# Side-chain mutations in a minibinder against an Enterococcus PbsX family regulator

The target is a PbsX family transcriptional regulator from Enterococcus, or possibly one domain of it: MAKSTFELVSWEEELLADIPTEQPVAKASAWYKALQEITGSFKADYLLHYSQYNQENPHLSEATYLGYLFFEGVLKGRKGTFVLEERGTFEKGLPHNELVIKENTGTEELSGIQGTGKYFLDGDNLVIEIDYGIEK

The starting design is a 71-residue minibinder: GKIELTAKGTGFGAFFAVELFIKKALKAARETDDEDESDDYMQQIREKIAQFPPNHQKIYYEFVEEQMRKQ

Modelled complex:
């Protein structure tokens, strides 16, 4: 288990089509930094489907989304890269997610990494937790 | 200092990002003893909110007021 702050550095979102629909699809790119037991960057790309797209109050919007995050950095002293798949929802003002490390994506000291994770709001900060193992 | 966070778009993710920015800036403004530094954080909030449509700006200012009441 590794834990760290999970700082959102950027979130850039746009609708994929200029189609008159109440339930649009969007794409987003995001950049996160982790600064503790996990030190490095997560660069992510998402596709979102809004079951409710509330332009007057985005807090009331609801969506499901899928994404991939590319980690580069150091995980509990192991340097390298790996890919996570993210599945989640946005509802009631909060994201709810599950992260899975994609098999065979680890490099360098992270070769053979596998596991799961999540991130969540803890007070004023996002926190990420990764439960991982290293297979030979 | 300066809070580093970029948010673009009018969807849920951009809204959530701006709320995180507001929370971090308000905390920084409250924790400093330097009035000029505190005013600078408040100015950063106003400048961030100004990047969005008027109807969103209203909601963001309501969020600012709500966060300040939690003190």
């Amino acid at each position: 288990m590794a834990k760290s702050t999970f700082e959102l550095v950027s979130w850039e979102e746009e609708l994929l089509a200029d189609i008159p629909t109440e339930q649009p699809v969007a794409k987003a790119s995001a950049w996160y930094k982790a600064l503790q037991e996990i030190t490095g960057s997560f660069k992510a790309d998402y596709l979102l489907h809004y079951s409710q797209y509330n332009q007057e109050n985005p807090h009331l919007s609801e969506a499901t989304y899928l994404g991939y995050l590319f980690f580069e950095g150091v995980l509990k002293g192991r340097k390298g890269t790996f890919v996570l798949e993210e599945r989640g929802t946005f509802e009631k003002g909060l994201p709810h997610n599950e992260l899975v490390i994609k098999e065979n994506t680890g490099t360098e000291e992270l070769s053979g990494i596998q596991g799961t994770g999540k991130y969540f709001l803890d007070g004023d900060n996002l926190v990420i937790e990764i439960d991982y193992g290293i297979e030979k | 200092g300066k809070i580093e966070l970029t948010a673009k778009g009018t969807g849920f993710g951009a809204f959530f990002a701006v709320e995180l920015f507001i929370k971090k800036a308000l905390k920084a403004a409250r924790e400093t003893d330097d009035e000029d530094e505190s005013d600078d954080y408040m100015q950063q909030i106003r400048e961030k909110i100004a990047q969005f449509p008027p109807n969103h700006q209203k909601i963001y200012y309501e969020f600012v007021e709500e966060q300040m009441r939690k003190q």

The site has a strand edge, a hydrophobic surface and a more polar flank. The binder's strand pairs, through Thr6 and Lys8, with the backbone of target Val9, Trp11 and Glu13. Its first helix lies against target Leu8, Tyr50, Pro58, His59, Phe90, Pro95 and Leu126, while its third helix meets target Gln55 to Pro58.

Nothing here is measured; every structure and outcome is a computed prediction. Each trial makes one mutation in the best binder so far, called the reference, and compares the two.

## Trial 1: Ala17→Tyr

If Ala17→Tyr is tested, it should come out far behind the reference, so alanine stays. On the first helix, Ala17 only grazes target Leu8 and Trp11. Tyrosine packs against both and target Leu126, and hydrogen-bonds to target Tyr32. However, binder Phe16 and Leu20 lose target Leu126, and Leu20 also loses target Leu8. Despite gains elsewhere, the large ring probably wedges its neighbours out of place.

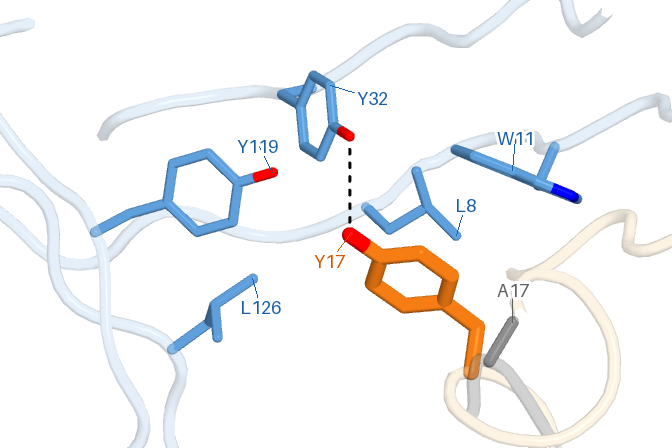
Ala17→Tyr, with the old side chain gray and the new one orange, among target Leu8, Trp11, Tyr32 and Leu126 in blue. Dashes in these pictures mark polar contacts in a single prediction; the text goes by what most predictions agree on, which may be fewer bonds.

## Trial 2: Phe12→Val

Of the reference and the Phe12→Val variant, the better predicted binder is the variant, which becomes the reference. At the start of the first helix, valine preserves phenylalanine's backbone hydrogen bond to target Tyr50 and its packing against target Tyr50 and Phe90, and adds target Ser61. Binder Gly13 gains a backbone hydrogen bond to target Glu13 and binder Phe16 reaches target Phe90, although binder Glu19 loses its bond to target His59. The smaller side chain may let the helix seat more closely.

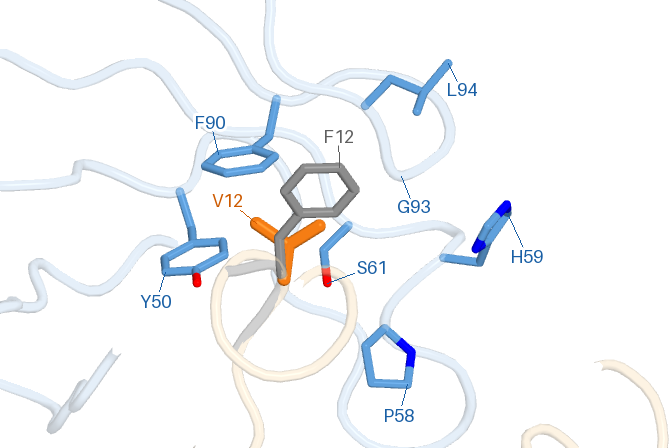
Phe12→Val with target Tyr50, Ser61 and Phe90.

## Trial 3: Gly11→Arg

After Gly11→Arg, the binder is predicted to bind far more loosely, and glycine is kept. Gly11 lies in the loop before the first helix, just brushing target Glu13, Tyr50, Tyr53 and Pro58. The arginine variant cannot be placed reliably, so its contacts are unknown. Crowding, or a backbone conformation that needs glycine, could account for the result.

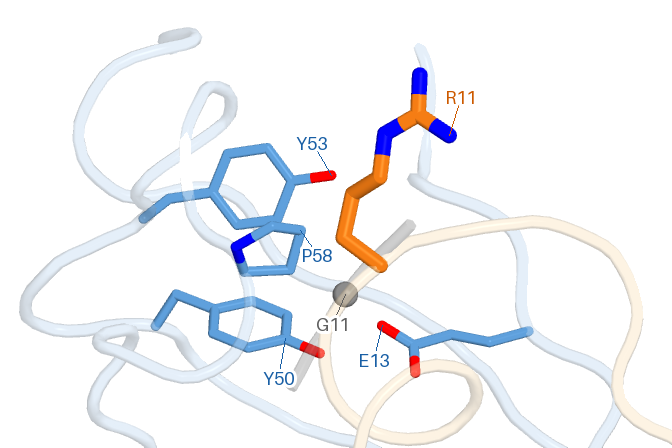
Gly11→Arg with target Glu13, Tyr50, Tyr53 and Pro58.

## Trial 4: Asn55→His

The binder bearing Asn55→His is expected to perform like the reference, which stands. From the third helix, Asn55 hydrogen-bonds to the backbone of target Gln55 and Glu56 and to the latter's side chain. Histidine keeps the bond to target Gln55 and rests against Glu56, apparently an even exchange.

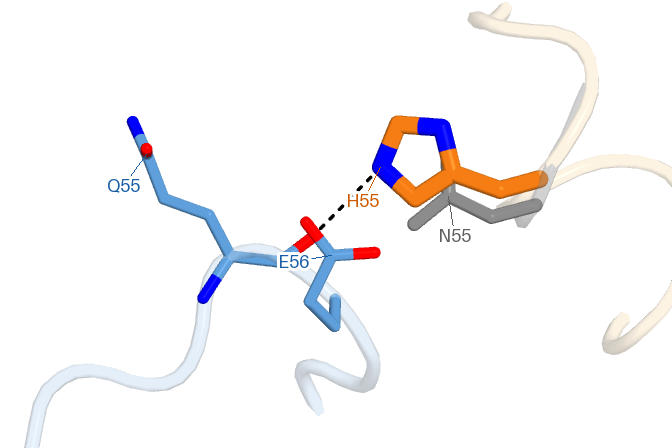
Asn55→His beside target Gln55 and Glu56.

## Trial 5: Thr10→Val

If tested, Thr10→Val should come out level with the reference, and it is not adopted. In this binder loop, both side chains merely skim target Tyr53 and Pro58. Valine has nearly threonine's shape, so the result suggests that the hydroxyl contributes little here.

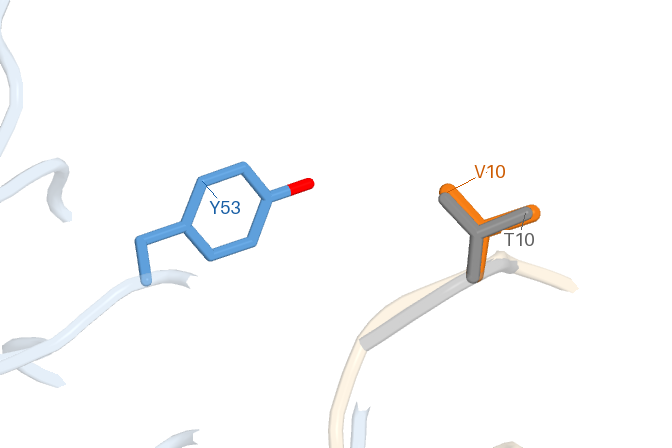
Thr10→Val beside target Tyr53.

## Trial 6: Phe15→Leu

Between the reference and the Phe15→Leu variant, prediction favors the variant, which is carried forward. Both side chains pack from the first helix against target Pro58 and His59. With leucine, binder Glu19 regains its hydrogen bond to target His59, while binder Asn55 loses its bond to the side chain of target Glu56. Leucine may cover this patch with less crowding than a ring.

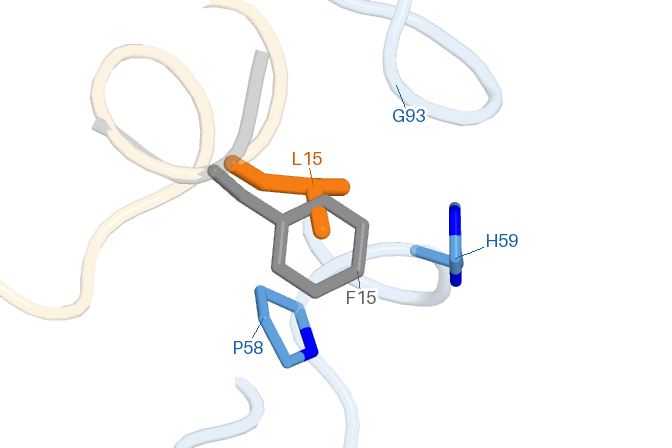
Phe15→Leu with target Pro58, His59 and Gly93.

## Trial 7: Leu20→Phe

After Leu20→Phe, binding is expected to be much weaker, so leucine remains. Leu20, on the first helix, rests on target Leu8; phenylalanine lies against target Leu121 and Leu126 instead. Binder Lys23 loses its packing with target Asp124, though binder Lys24 gains a salt bridge to target Glu7. The ring probably fits poorly in the space leucine occupies, hydrophobic as both are.

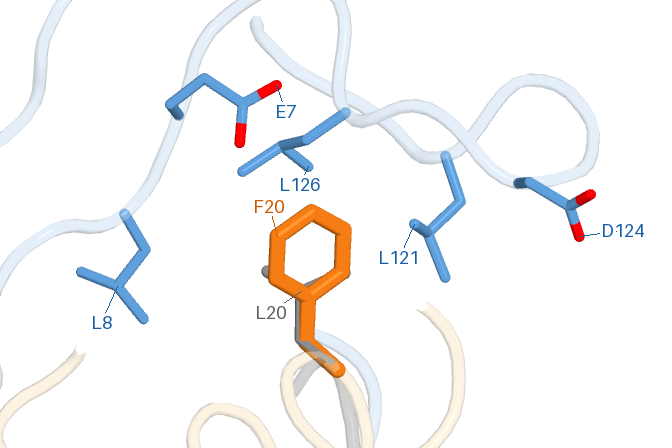
Leu20→Phe with target Leu8, Leu121, Asp124 and Leu126.

## Trial 8: Phe16→Ile

The binder bearing Phe16→Ile is predicted to underperform the reference and is set aside. From the first helix, Phe16 spans target Phe90, Leu94, Pro95, Leu121 and Leu126. Of these, isoleucine reaches only Phe90 and Pro95. Its branch at the β-carbon, which restricts its orientations in a helix, may suit this hydrophobic patch poorly.

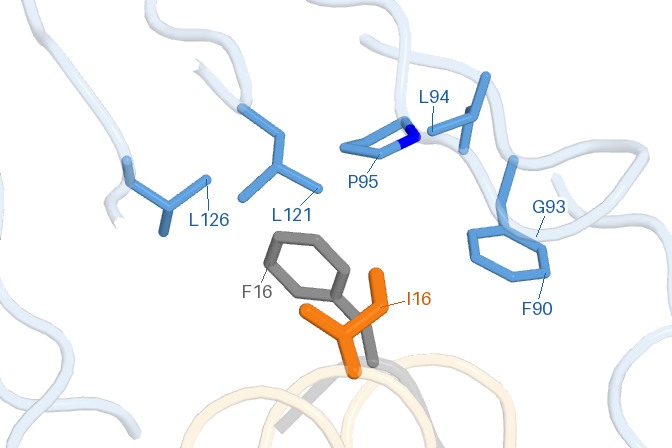
Phe16→Ile among target Phe90, Leu94, Pro95, Leu121 and Leu126.

## Trial 9: Lys23→Asn

A test of Lys23→Asn should find it level with the reference, which keeps lysine. Farther along the first helix, Lys23 lies against target Asp124, which the shorter asparagine scarcely reaches. That contact seems to be worth little.

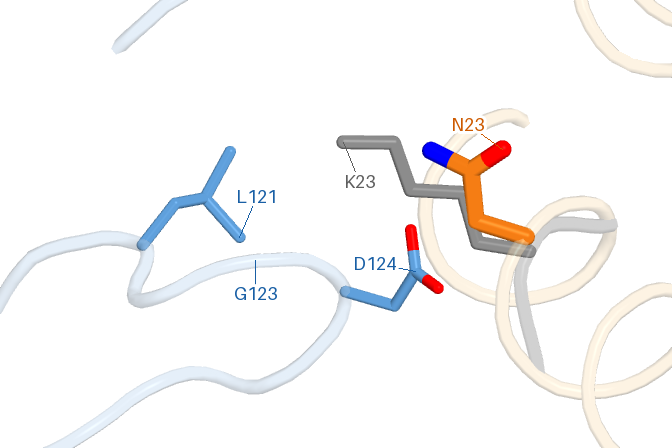
Lys23→Asn near target Leu121, Gly123 and Asp124.

## Trial 10: Ala7→Val

Of the reference and the Ala7→Val variant, the variant is computed to bind better, and it becomes the reference. Either residue makes only glancing contact with target Trp11, so direct packing does not explain the gain. Valine favors β-structure and may steady the binder's pairing strand.

Elsewhere, binder Val12 and Ala17 pick up target Ser61 and Leu8, respectively, and binder Lys23 forms a salt bridge with target Asp124. Binder Leu5, Gly13 and Phe16 lose their respective contacts with target Leu8, Glu13 and Leu121.

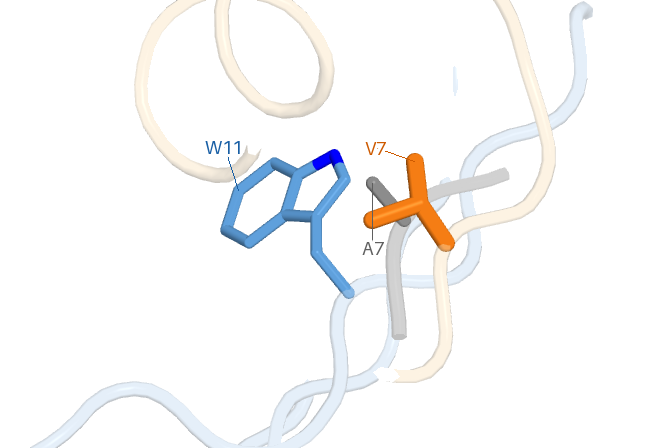
Ala7→Val beside target Trp11.

## Trial 11: Asn55→Ser

After Asn55→Ser, the binder is expected to bind as before, and asparagine stays. Serine trades the hydrogen bonds to the backbone of target Gln55 and Glu56 for one to the Glu56 side chain. Binder Glu4 also gains packing with target Val9 and a salt bridge to target Lys33. This third-helix position appears to accept several polar arrangements.

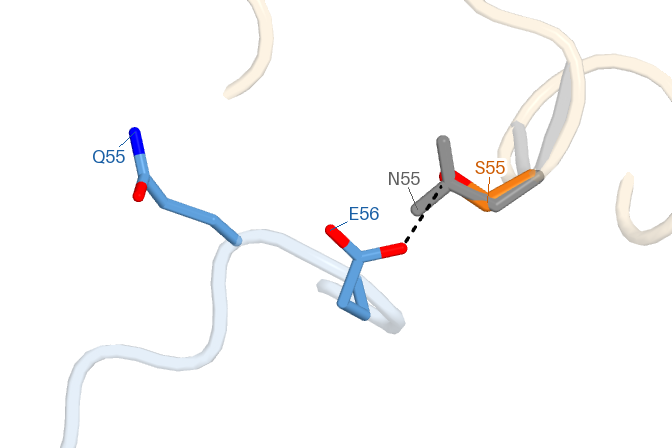
Asn55→Ser beside target Gln55 and Glu56.

## Trial 12: Gly11→His

The binder bearing Gly11→His is predicted to fall far short of the reference and is dropped. Where glycine hardly meets the target, histidine presses against target Tyr50, Tyr53, Pro58 and Ser61, hydrogen-bonding to the last. Yet binder Val12 loses its backbone bond to target Tyr50 and its contact with Ser61, and the salt bridge to target Asp124 disappears. Together with the arginine result, this suggests that the loop cannot hold a large side chain without disturbing the helix.

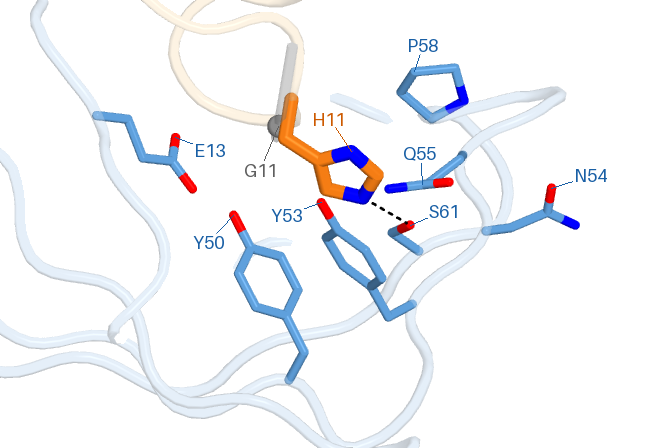
Gly11→His among target Tyr50, Tyr53, Pro58 and Ser61.

## Trial 13: Phe16→Leu

If Phe16→Leu is tested, it should finish level with the reference, so phenylalanine is retained. Leucine keeps target Phe90 and Pro95 but gives up Leu94 and Leu126. Binder Leu20 loses target Leu8, and binder Lys23 swaps its salt bridge for a hydrogen bond to the backbone of target Gly123. Isoleucine has the same partners as leucine yet fares worse, which points to branching more than lost contacts, although the two trials use different references.

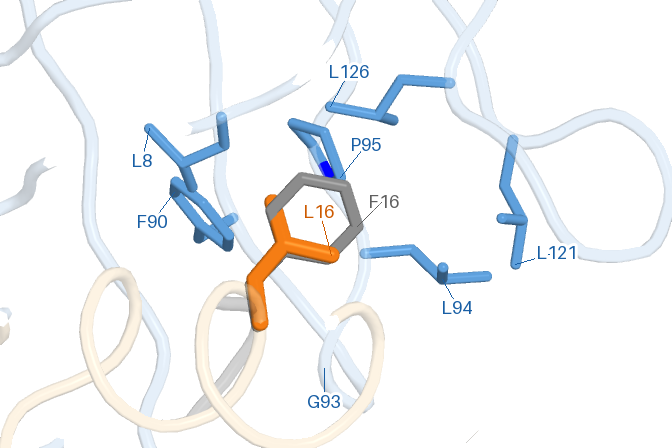
Phe16→Leu among target Phe90, Leu94, Pro95 and Leu126.

## Trial 14: Lys24→Leu

Of the reference and the Lys24→Leu variant, neither is predicted to bind better, and the reference stands. Lys24, on the first helix, forms a salt bridge with target Glu7, whereas leucine only brushes target Asp124 and Asn125. The bridge may matter little, or new hydrogen bonds from binder Thr10 to target Gln55 and binder Gly13 to target Glu13 may offset its loss.

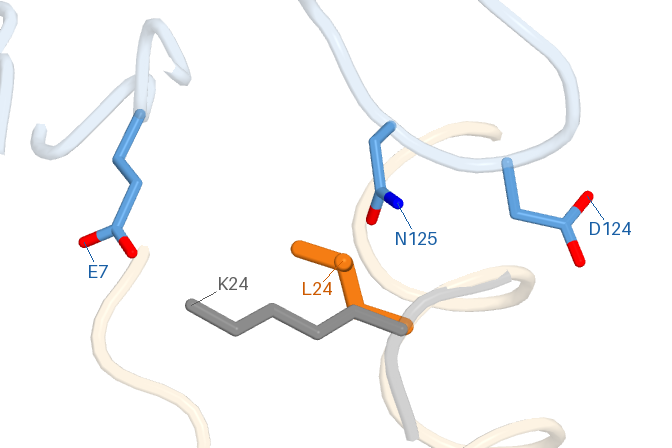
Lys24→Leu near target Glu7, Asp124 and Asn125.

## Trial 15: Ile59→Leu

After Ile59→Leu, predicted binding is about the same, and isoleucine stays. Both isomers pack from the third helix against target Asn57, which seems indifferent to their branching. Binder Asn55 loses its bond to the backbone of target Gln55, while binder Glu4 gains a salt bridge to target Lys33.

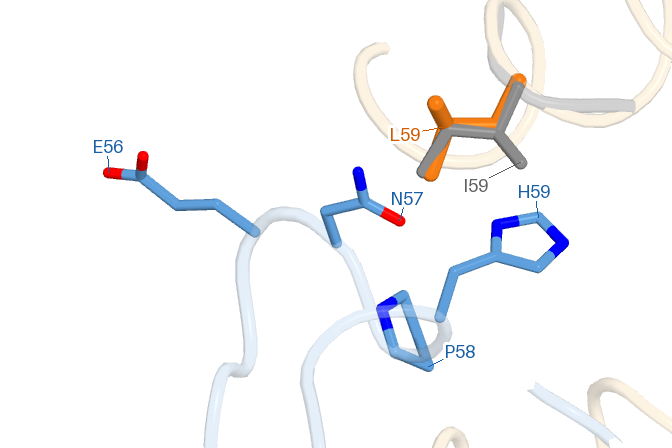
Ile59→Leu with target Glu56, Asn57, Pro58 and His59.

## Trial 16: Val12→Pro

The binder bearing Val12→Pro is expected to underperform the reference, which keeps valine. Proline still packs against target Tyr50, Ser61 and Phe90, but the backbone hydrogen bond to Tyr50 is gone. Proline has no amide hydrogen to donate, a likely reason for the decline. Other losses include the contact between binder Phe16 and target Phe90.

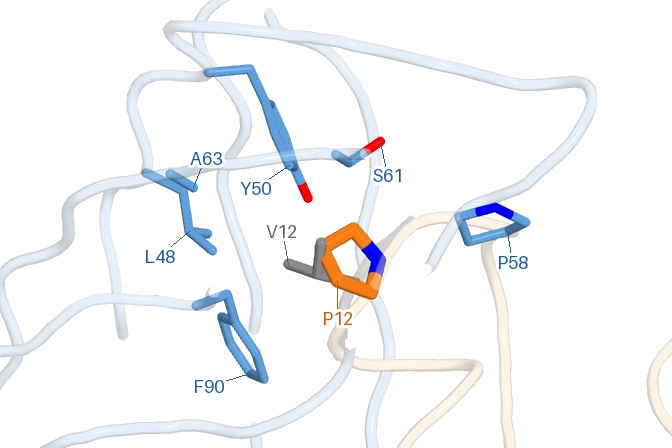
Val12→Pro with target Tyr50, Ser61 and Phe90.

## Trial 17: Glu19→Pro

If tested, Glu19→Pro should come out even with the reference, and it is not adopted. Glu19 hydrogen-bonds from the first helix to target His59, while proline makes no lasting target contact. Some packing is lost elsewhere, and binder Thr10 gains hydrogen bonds to target Gln55. Proline usually disrupts a helix, and the contacts do not clearly explain its tolerance here.

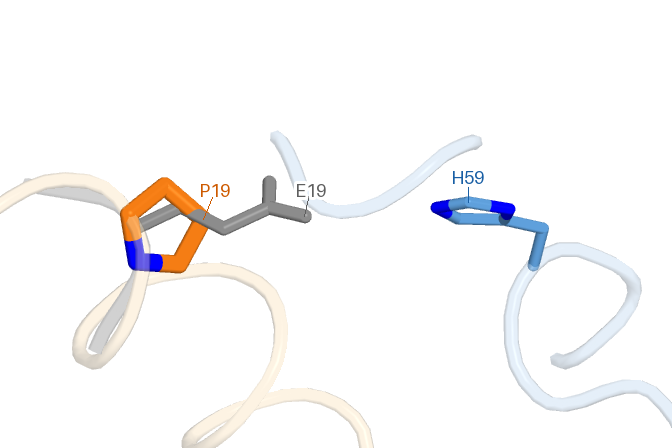
Glu19→Pro beside target His59.

## The design with Ala7→Val, Phe12→Val and Phe15→Leu

The best design overall carries these three mutations: GKIELTVKGTGVGALFAVELFIKKALKAARETDDEDESDDYMQQIREKIAQFPPNHQKIYYEFVEEQMRKQ

It is predicted to bind far better than the starting design, and its interface is modelled with confidence.

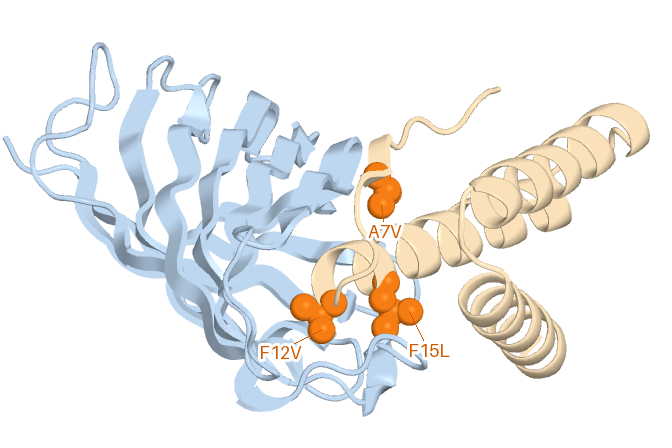
The final complex, with the target pale blue, the binder pale orange, and binder Val7, Val12 and Leu15 side chains as orange spheres.

## What this target wants from a binder

The predictions favor a paired strand beside a closely seated hydrophobic helix. Binder Thr6 and Lys8 supply the backbone pairing, with valine preferred to alanine between them. Binder position 12 does best with a compact hydrophobic residue whose backbone can bond to target Tyr50, and position 15 with leucine against target Pro58 and His59. Binder position 16 takes phenylalanine or leucine against target Phe90 and Pro95, while binder Ala17 and Leu20 cover target Leu8.

Binder positions 10, 19, 23, 24, 55 and 59 tolerate the mutations tried, with no predicted gain. The predictions disfavor proline at binder position 12, isoleucine at 16 and, most strongly, bulkier replacements for Gly11, Ala17 and Leu20. On this surface, they reward side chains that fit without displacing their neighbours, even when a larger one would touch more of the target.